# Interface mutations in a nanobody designed against HU-beta

Target, DNA-binding protein HU-beta: MMNKAELLSTVAERAAMSKKDTARVVDTLMDTIAEALAKGEKVQLVGFGNFEVRERSARKGRNPQTGEEIQIQASKTPAFKPGKALKEKVV

Starting nanobody, numbered sequentially along the chain: QVQLVESGGGSVQAGGSLRLSCAASGQTDDIYRVGWFRQAPGKEREGVAALIVAIRSTYYADSVKGRFTVSLDNAKNTVYLQMNSLKPEDTALYYCAAKEVGSGFTGVFEGMDYWGQGTQVTVSA

This is the structural model for those sequences.
């Protein structure tokens, strides 16, 4: 498993950049994606994948333990959809 | 290491304005995000405003939105909080805080690495 610190060190070395500058770029990248998703926008990195928000509408359901009708609230969750080129790297 | 020093606090009547300053010194290139926080007597400290330095994105608590503005002067390594239309409930000790690059992904008012000593703001009716 590669954690964030290991990833940053690897990227910094390969790009011939300082760890500090690399960390700033990566932090900014993550926040930029998060801000776009918070606005309901998608982030498309062609070939690599898309970051997007998946929505579920509010609906009624049942408590499985009591049988009582309950309100299931609408929800949003961030998602990543891998692109073709990335999927082909795994094969 | 980063040092943060707040200034500009004071007493003002309701409806008035104040501008707080947060001067940063030391390894200021390490700063990724700055924030203003406040703590009223008997209450938990709360986030008020935040700014991500590299992209100039700003965030505000609902209670101050439209009245407070955070800004950055890179040449002076100083972050400002312009507080307009002040209310008695804005009375608090105001802190400047900063988050260092590479210290993890957090909510905008979380994960602060450096804190100032605070500056008092008192708003009278």
């Amino acid at each position: 498993m590669m954690n964030k610190a290991e990833l940053l060190s690897t990227v910094a070395e390969r790009a011939a950049m300082s760890k500090k500058d690399t960390a700033r770029v990566v932090d900014t990248l993550m926040d930029t994606i998060a801000e776009a998703l918070a606005k309901g926008e998608k982030v498309q990195l062609v070939g690599f994948g898309n970051f997007e928000v998946r929505e579920r509408s509010a609906r009624k359901g049942r408590n499985p333990q009591t049988g009582e009708e309950i309100q299931i609230q609408a929800s949003k969750t961030p998602a990543f959809k891998p692109g073709k080129a990335l999927k082909e790297k795994v094969v | 290491q980063v040092q943060l020093v707040e200034s500009g606090g004071g007493s003002v009547q309701a409806g008035g304005s104040l501008r707080l300053s947060c001067a940063a010194s030391g390894q200021t290139d390490d700063i990724y995000r700055v924030g203003w926080f406040r703590q009223a007597p008997g209450k938990e400290r709360e986030g008020v405003a935040a700014l991500i330095v590299a992209i100039r994105s700003t965030y505000y608590a609902d209670s101050v939105k439209g009245r407070f503005t955070v800004s950055l002067d890179n040449a002076k390594n100083t972050v400002y909080l312009q507080m307009n239309s002040l209310k008695p409930e804005d009375t608090a000790l105001y802190y400047c805080a900063a988050k260092e690059v590479g210290s993890g992904f957090t909510g905008v008012f979380e994960g602060m690495d450096y804190w100032g000593q605070g500056t008092q703001v008192t708003v009278s009716a």

All structures and outcomes described here are computational predictions, and none has been tested experimentally.

## CDR contacts with the target helices

The first design carries valine in place of Ile55 in CDR2, and the predicted result is a loss of binding relative to the starting nanobody, which remains the incumbent (the best design so far). Ile55 only grazes target Thr28, Thr32 and Glu35. The variant cannot be placed reliably on the target, so the contacts do not explain why a shorter side chain fares worse.

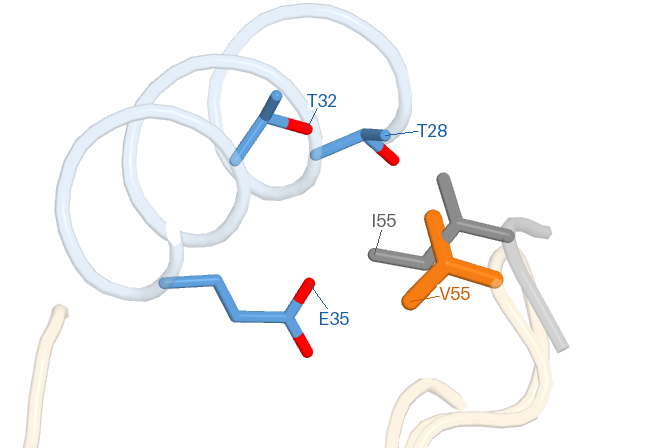
Valine (orange) in place of Ile55 (gray) is shown with target Thr28, Thr32 and Glu35 (blue). Dashes in these pictures mark polar contacts in a single prediction; some don't hold up in repeat predictions, and the text doesn't count them.

With asparagine in place of Val101 and arginine in place of Phe105, the nanobody is predicted to engage the target less strongly than the incumbent. In CDR3, Val101 rests against target Arg24, and Phe105 against target Met30 and Ala34. The variant has no dependable binding geometry. Polar replacements may forfeit nonpolar packing, but the two effects cannot be separated.

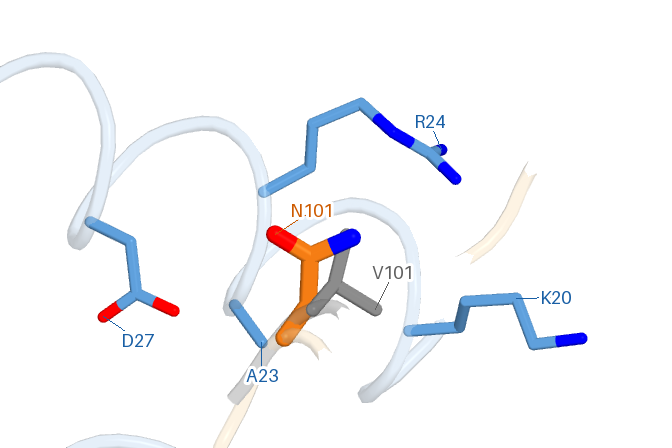
Asparagine in place of Val101 is shown with target Lys20, Ala23, Arg24 and Asp27.

Glutamate in place of Asp29 registers as possibly neutral for predicted affinity and is not retained. Both residues at this CDR1 position hydrogen-bond to target Arg24 through the backbone, which plausibly makes an extra methylene unimportant.

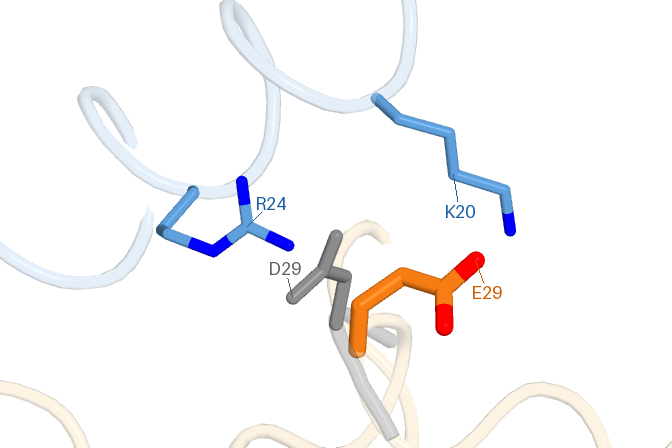
Glutamate in place of Asp29 is shown with target Lys20 and Arg24.

A design with valine in place of Asp30 and tyrosine in place of Val101 is modelled as likely looser than the incumbent. Asp30 in CDR1 lies against target Lys20 and forms a salt bridge with it, while Val101 meets target Arg24. The variant's placement is uncertain. Valine cannot pair with a charge and tyrosine may be too bulky, so either mutation could contribute.

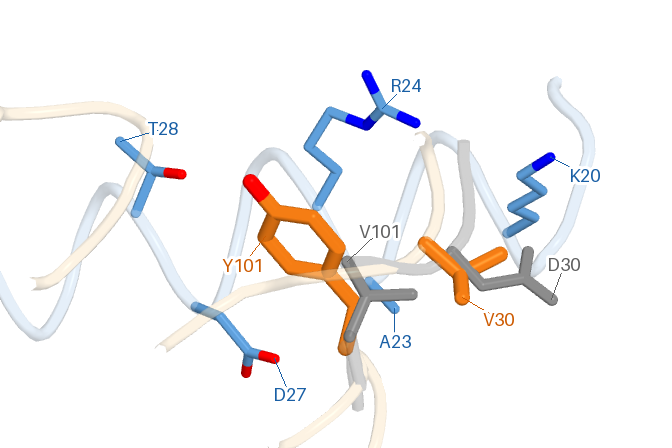
Valine in place of Asp30 and tyrosine in place of Val101 are shown with target Lys20, Ala23, Arg24, Asp27 and Thr28.

## CDR3 and position 55 of CDR2

For glutamine in place of Ser103, the computed result is a gain in binding, and this design becomes the incumbent. Ser103 has no persistent target contact, whereas Gln103 makes a backbone hydrogen bond to target Lys4. Since the bond involves the main chain, glutamine may act indirectly, through the conformation of CDR3.

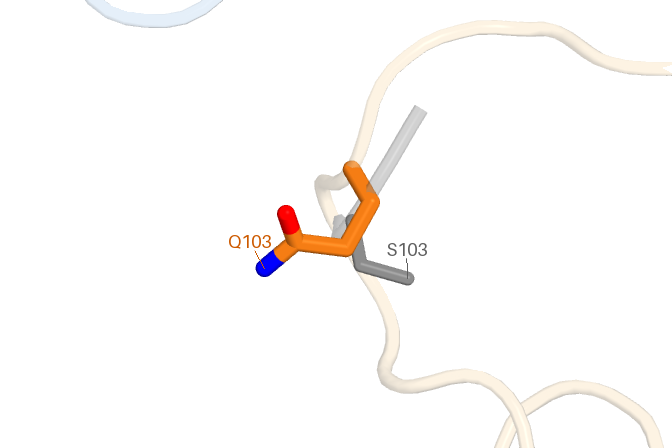
Glutamine in place of Ser103 is shown, with no target residue near enough to be drawn.

The design with phenylalanine in place of Ile55 is expected to engage the target less strongly than the incumbent. Isoleucine's marginal contacts with target Thr28, Thr32 and Glu35 give way to packing against Thr28, and binder Phe105 regains contact with target Ala34. These added contacts do not explain the loss, although a rigid ring may fit this helix surface poorly.

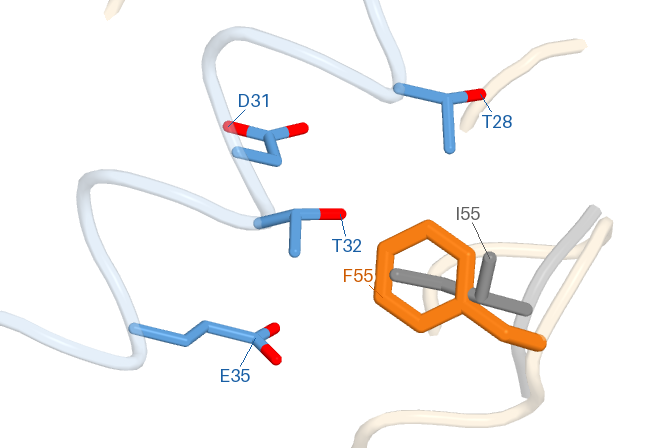
Phenylalanine in place of Ile55 is shown with target Thr28, Asp31, Thr32 and Glu35.

Leucine in place of both Ile55 and Phe105 signals a possible loss of predicted affinity. In the incumbent, Ile55 skims the target helix and Phe105 leans on target Met30, but no reliable complex emerges for the variant. Both positions stay nonpolar, which suggests that hydrophobicity alone is insufficient at one or both.

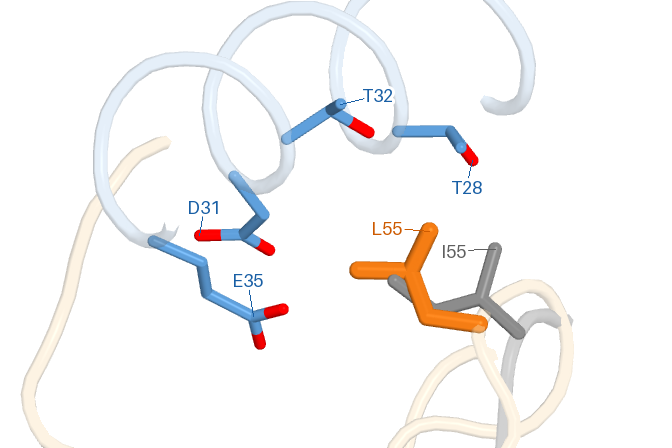
Leucine in place of Ile55 is shown with target Thr28, Asp31, Thr32 and Glu35.

Tyrosine in place of Gln103 gives a design predicted to be looser than the incumbent. Gln103 supplies the backbone hydrogen bond to target Lys4, and the variant is too uncertainly positioned to show whether that bond survives. The bulky ring may disturb the loop.

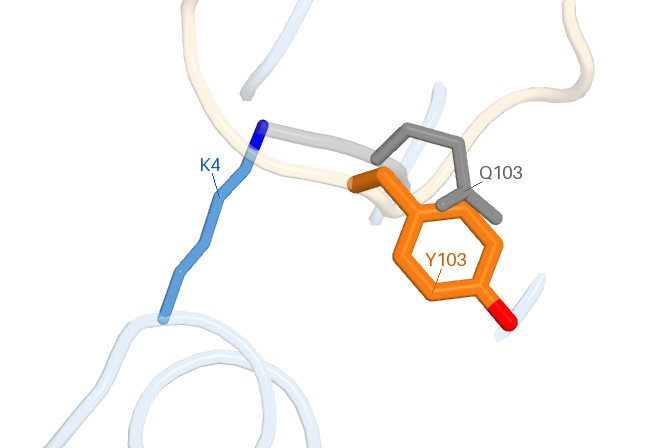
Tyrosine in place of Gln103 is shown with target Lys4.

When binding is modelled for asparagine in place of Gly104, the result is a gain over the incumbent, and the mutation is carried forward. Both residues only brush target Lys4, so the contacts offer no explanation. Replacing a flexible glycine may help CDR3 hold a useful shape.

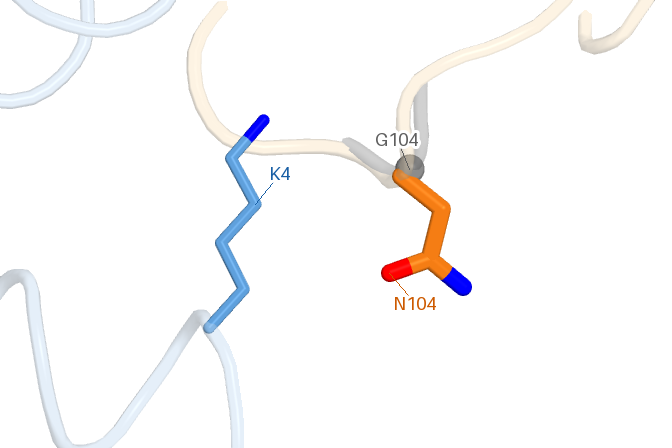
Asparagine in place of Gly104 is shown with target Lys4.

With isoleucine in place of Val101, predicted engagement is weaker than for the incumbent. Valine sits against target Ala23 and Arg24, whereas isoleucine meets Lys20 and Ala23. One added methylene appears to shift packing away from Arg24, suggesting a site closely matched to valine. The earlier paired designs containing asparagine or tyrosine here are consistent with that reading.

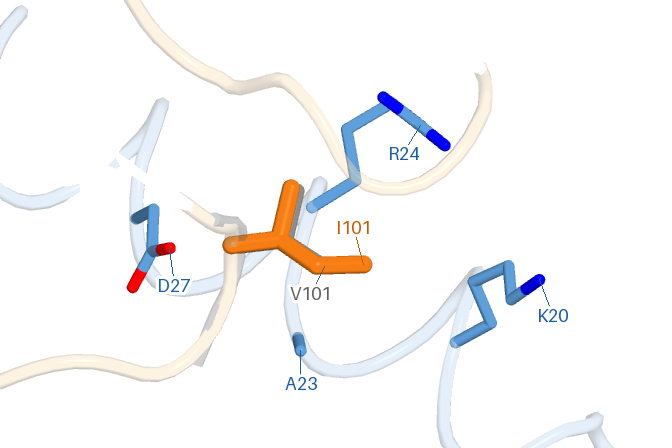
Isoleucine in place of Val101 is shown with target Lys20, Ala23, Arg24 and Asp27.

Methionine in place of Ile55, together with tyrosine in place of Phe105, registers as a gain in predicted affinity, and both enter the incumbent. Where Ile55 scarcely reaches target Thr28 and Glu35, the long, flexible Met55 lies along Thr28, Asp31 and Glu35. Tyr105 preserves the ring's packing against target Met30 and Asp31 and adds a hydrogen bond to Asp31, whose carboxylate suits a hydroxyl donor. Binder Tyr32 meanwhile loses its packing against that aspartate. Both mutations plausibly help, but neither is tested alone.

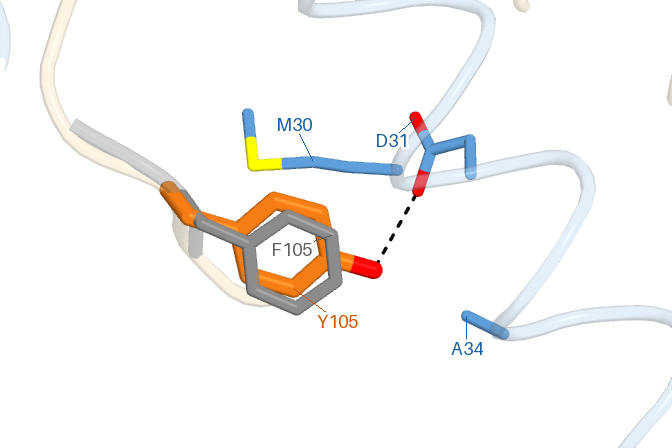
Tyrosine in place of Phe105 is shown with target Met30, Asp31 and Ala34.

## The charged surface from target Lys20 to Glu35

The design with asparagine in place of Ser57 is modelled as likely far looser than the incumbent. Ser57 in CDR2 hydrogen-bonds to target Glu35, and the variant has no well-defined placement. Asparagine can also donate hydrogen bonds, so the small size and short reach of serine probably matter.

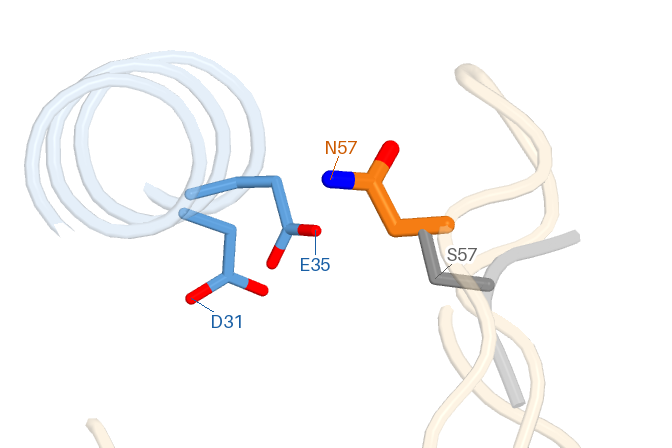
Asparagine in place of Ser57 is shown with target Asp31 and Glu35.

For glutamate in place of Asp30 and leucine in place of Ile52, the computed result is a large loss of binding. Glu30 keeps the packing and salt bridge with target Lys20, and Leu52 in CDR2 retains contact with target Asp31 while adding Thr28. Binder Asp29 also gains a salt bridge to target Lys20, and binder Ile31 a backbone hydrogen bond to target Arg24. This apparently richer interface leaves the loss unexplained.

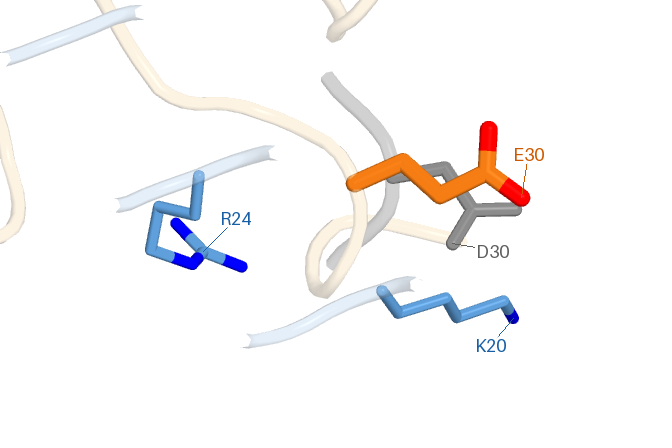
Glutamate in place of Asp30 is shown with target Lys20 and Arg24.

With aspartate in place of Ser57 and valine in place of Gly102, the nanobody is predicted to engage the target far less strongly than the incumbent. Ser57 bonds to target Glu35 and the Gly102 backbone to target Asp27, but the variant cannot be positioned with confidence. Aspartate may repel Glu35, and valine may crowd the loop's approach to Asp27. Their separate contributions are unknown.

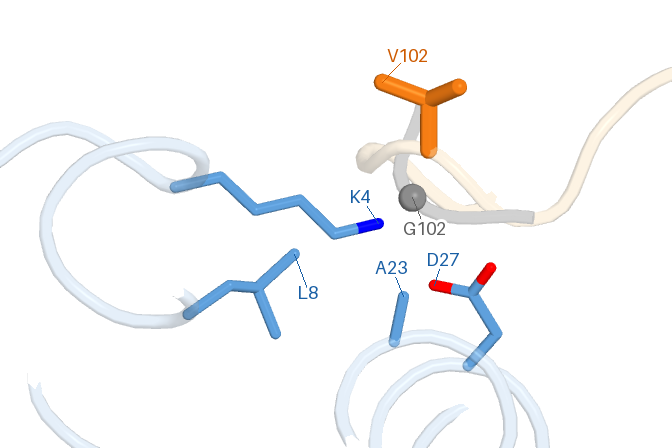
Valine in place of Gly102, superimposed on the earlier design's pose, is shown with target Lys4, Leu8, Ala23 and Asp27.

Serine in place of Asp29 appears to leave predicted affinity about unchanged, and the incumbent stands. The backbone hydrogen bond to target Arg24 persists, as it does with glutamate, suggesting that the negative charge here is dispensable.

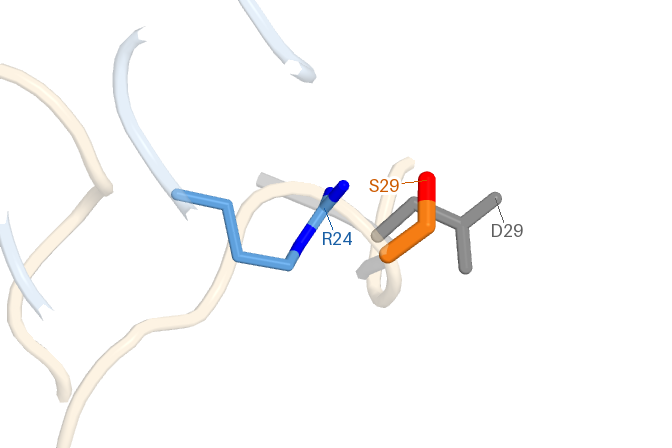
Serine in place of Asp29 is shown with target Arg24.

A design with tryptophan in place of Asp29 and threonine in place of Met55 is expected to bind far more loosely than the incumbent. Asp29 bonds to target Arg24 and Met55 spans target Thr28, Asp31 and Glu35, whereas the variant yields no trustworthy arrangement. Threonine may be too short to cover that surface, and the tolerance of position 29 may not extend to a large indole.

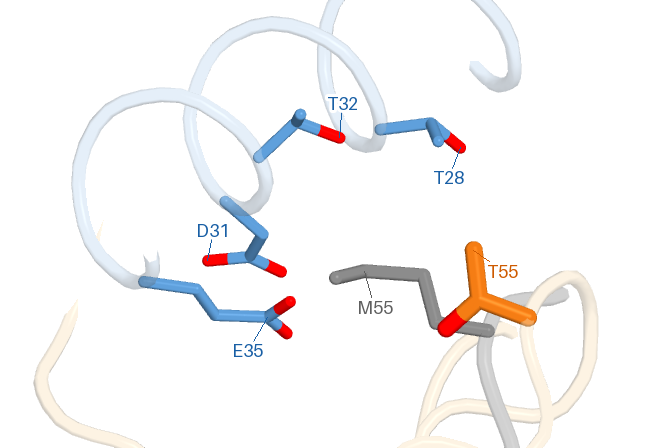
Threonine in place of Met55 is shown with target Thr28, Asp31, Thr32 and Glu35.

## The CDR3 flanks and the tyrosines of CDR1 and CDR2

For phenylalanine in place of both Glu100 and Met112, the predicted result is a gain in binding, and the pair is carried forward. Glu100 makes only glancing contact with target Asp27, and neither Met112 nor either phenylalanine touches the target consistently. Binder Asp30 also loses its packing and salt bridge with target Lys20, so direct contacts do not account for the gain. Removing a negative charge near Asp27, or improving packing within CDR3, could contribute.

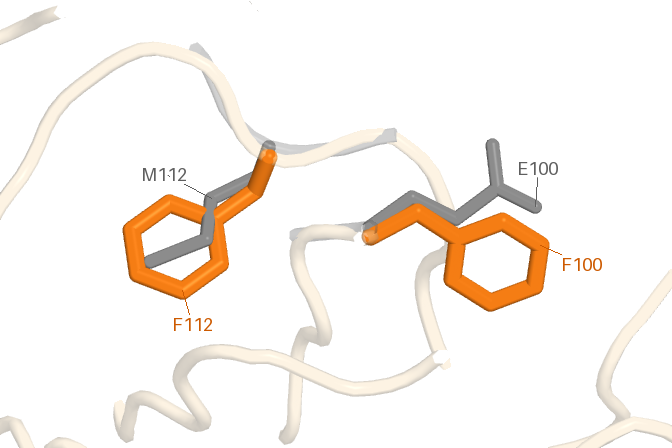
Phenylalanines in place of Glu100 and Met112 are shown, with no target residue near enough to be drawn.

With proline in place of Tyr59, the nanobody is modelled as engaging the target less strongly than the incumbent. The tyrosine's hydrogen bond to target Glu35 disappears, and proline makes no lasting contact. Packing is also lost between binder Ile52 and target Asp31, and between binder Met55 and target Thr28. Besides lacking a hydroxyl, proline may therefore alter how CDR2 sits on the helix.

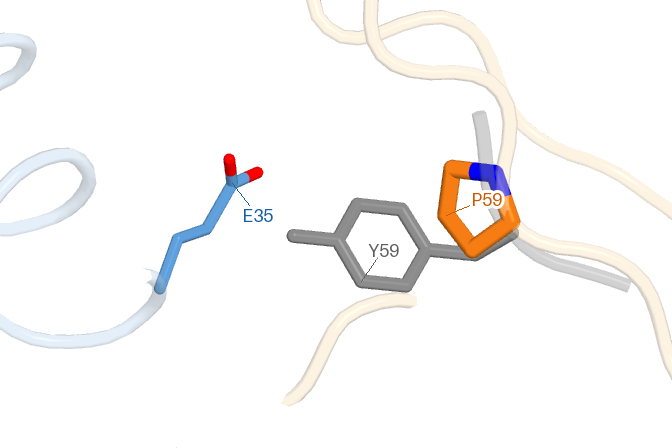
Proline in place of Tyr59 is shown with target Glu35.

Serine in place of both Tyr32 and Gln103 signals a large loss of predicted affinity. Tyr32 rests against target Asp27 and hydrogen-bonds to its backbone and to target Asp31, whereas Ser32 hardly reaches Asp27. Binder Val101 loses its packing against target Arg24, and binder Tyr105 its packing and hydrogen bond with Asp31, although the salt bridge from binder Asp30 to target Lys20 returns. Ser103 keeps the backbone bond to target Lys4, which thus does not strictly require glutamine. The contacts point to removal of Tyr32 as the likelier cause, but no design isolates it.

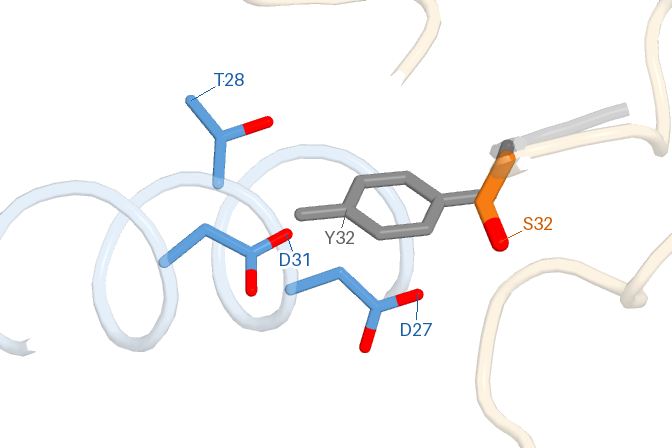
Serine in place of Tyr32 is shown with target Asp27, Thr28 and Asp31.

## The interface as a whole

The best design carries Met55, Phe100, Gln103, Asn104, Tyr105 and Phe112. Its interface is modelled with confidence, and it is predicted to bind far better than the starting nanobody.

Final nanobody: QVQLVESGGGSVQAGGSLRLSCAASGQTDDIYRVGWFRQAPGKEREGVAALIVAMRSTYYADSVKGRFTVSLDNAKNTVYLQMNSLKPEDTALYYCAAKFVGQNYTGVFEGFDYWGQGTQVTVSA

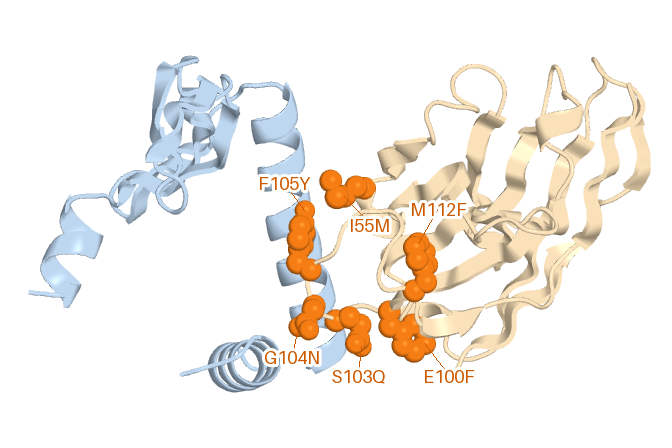
The final complex is shown with the target in pale blue, the binder in pale orange and the mutated side chains as orange spheres.

The predictions favor a binder that meets the target's acidic Asp27, Asp31 and Glu35 with neutral hydrogen-bond donors. On the binder, these are Tyr32 and Tyr105 facing Asp31, the small Ser57 and Tyr59 facing Glu35, and Tyr32 and the Gly102 backbone facing Asp27. Nonpolar binder residues complete the surface, with Ile52 against target Asp31, a compact Val101 against target Ala23 and Arg24, and a flexible Met55, favored alongside Tyr105, lying along the helix. In CDR3 the predictions also favor Gln103 and Asn104 near target Lys4, and Phe100 and Phe112 as a pair, possibly through effects on loop shape.

Binder position 29 accepts aspartate, glutamate or serine, and the salt bridge from binder Asp30 appears dispensable in the final setting. The predictions disfavor enlarging Val101 or Ser57, and placing valine or phenylalanine at position 55, tyrosine at 103 or proline at 59. Evidence from paired mutations also counsels against replacing Tyr32, Ile52 or Gly102, or removing the ring at 105. Additional contacts are not in themselves a reliable sign of stronger predicted binding.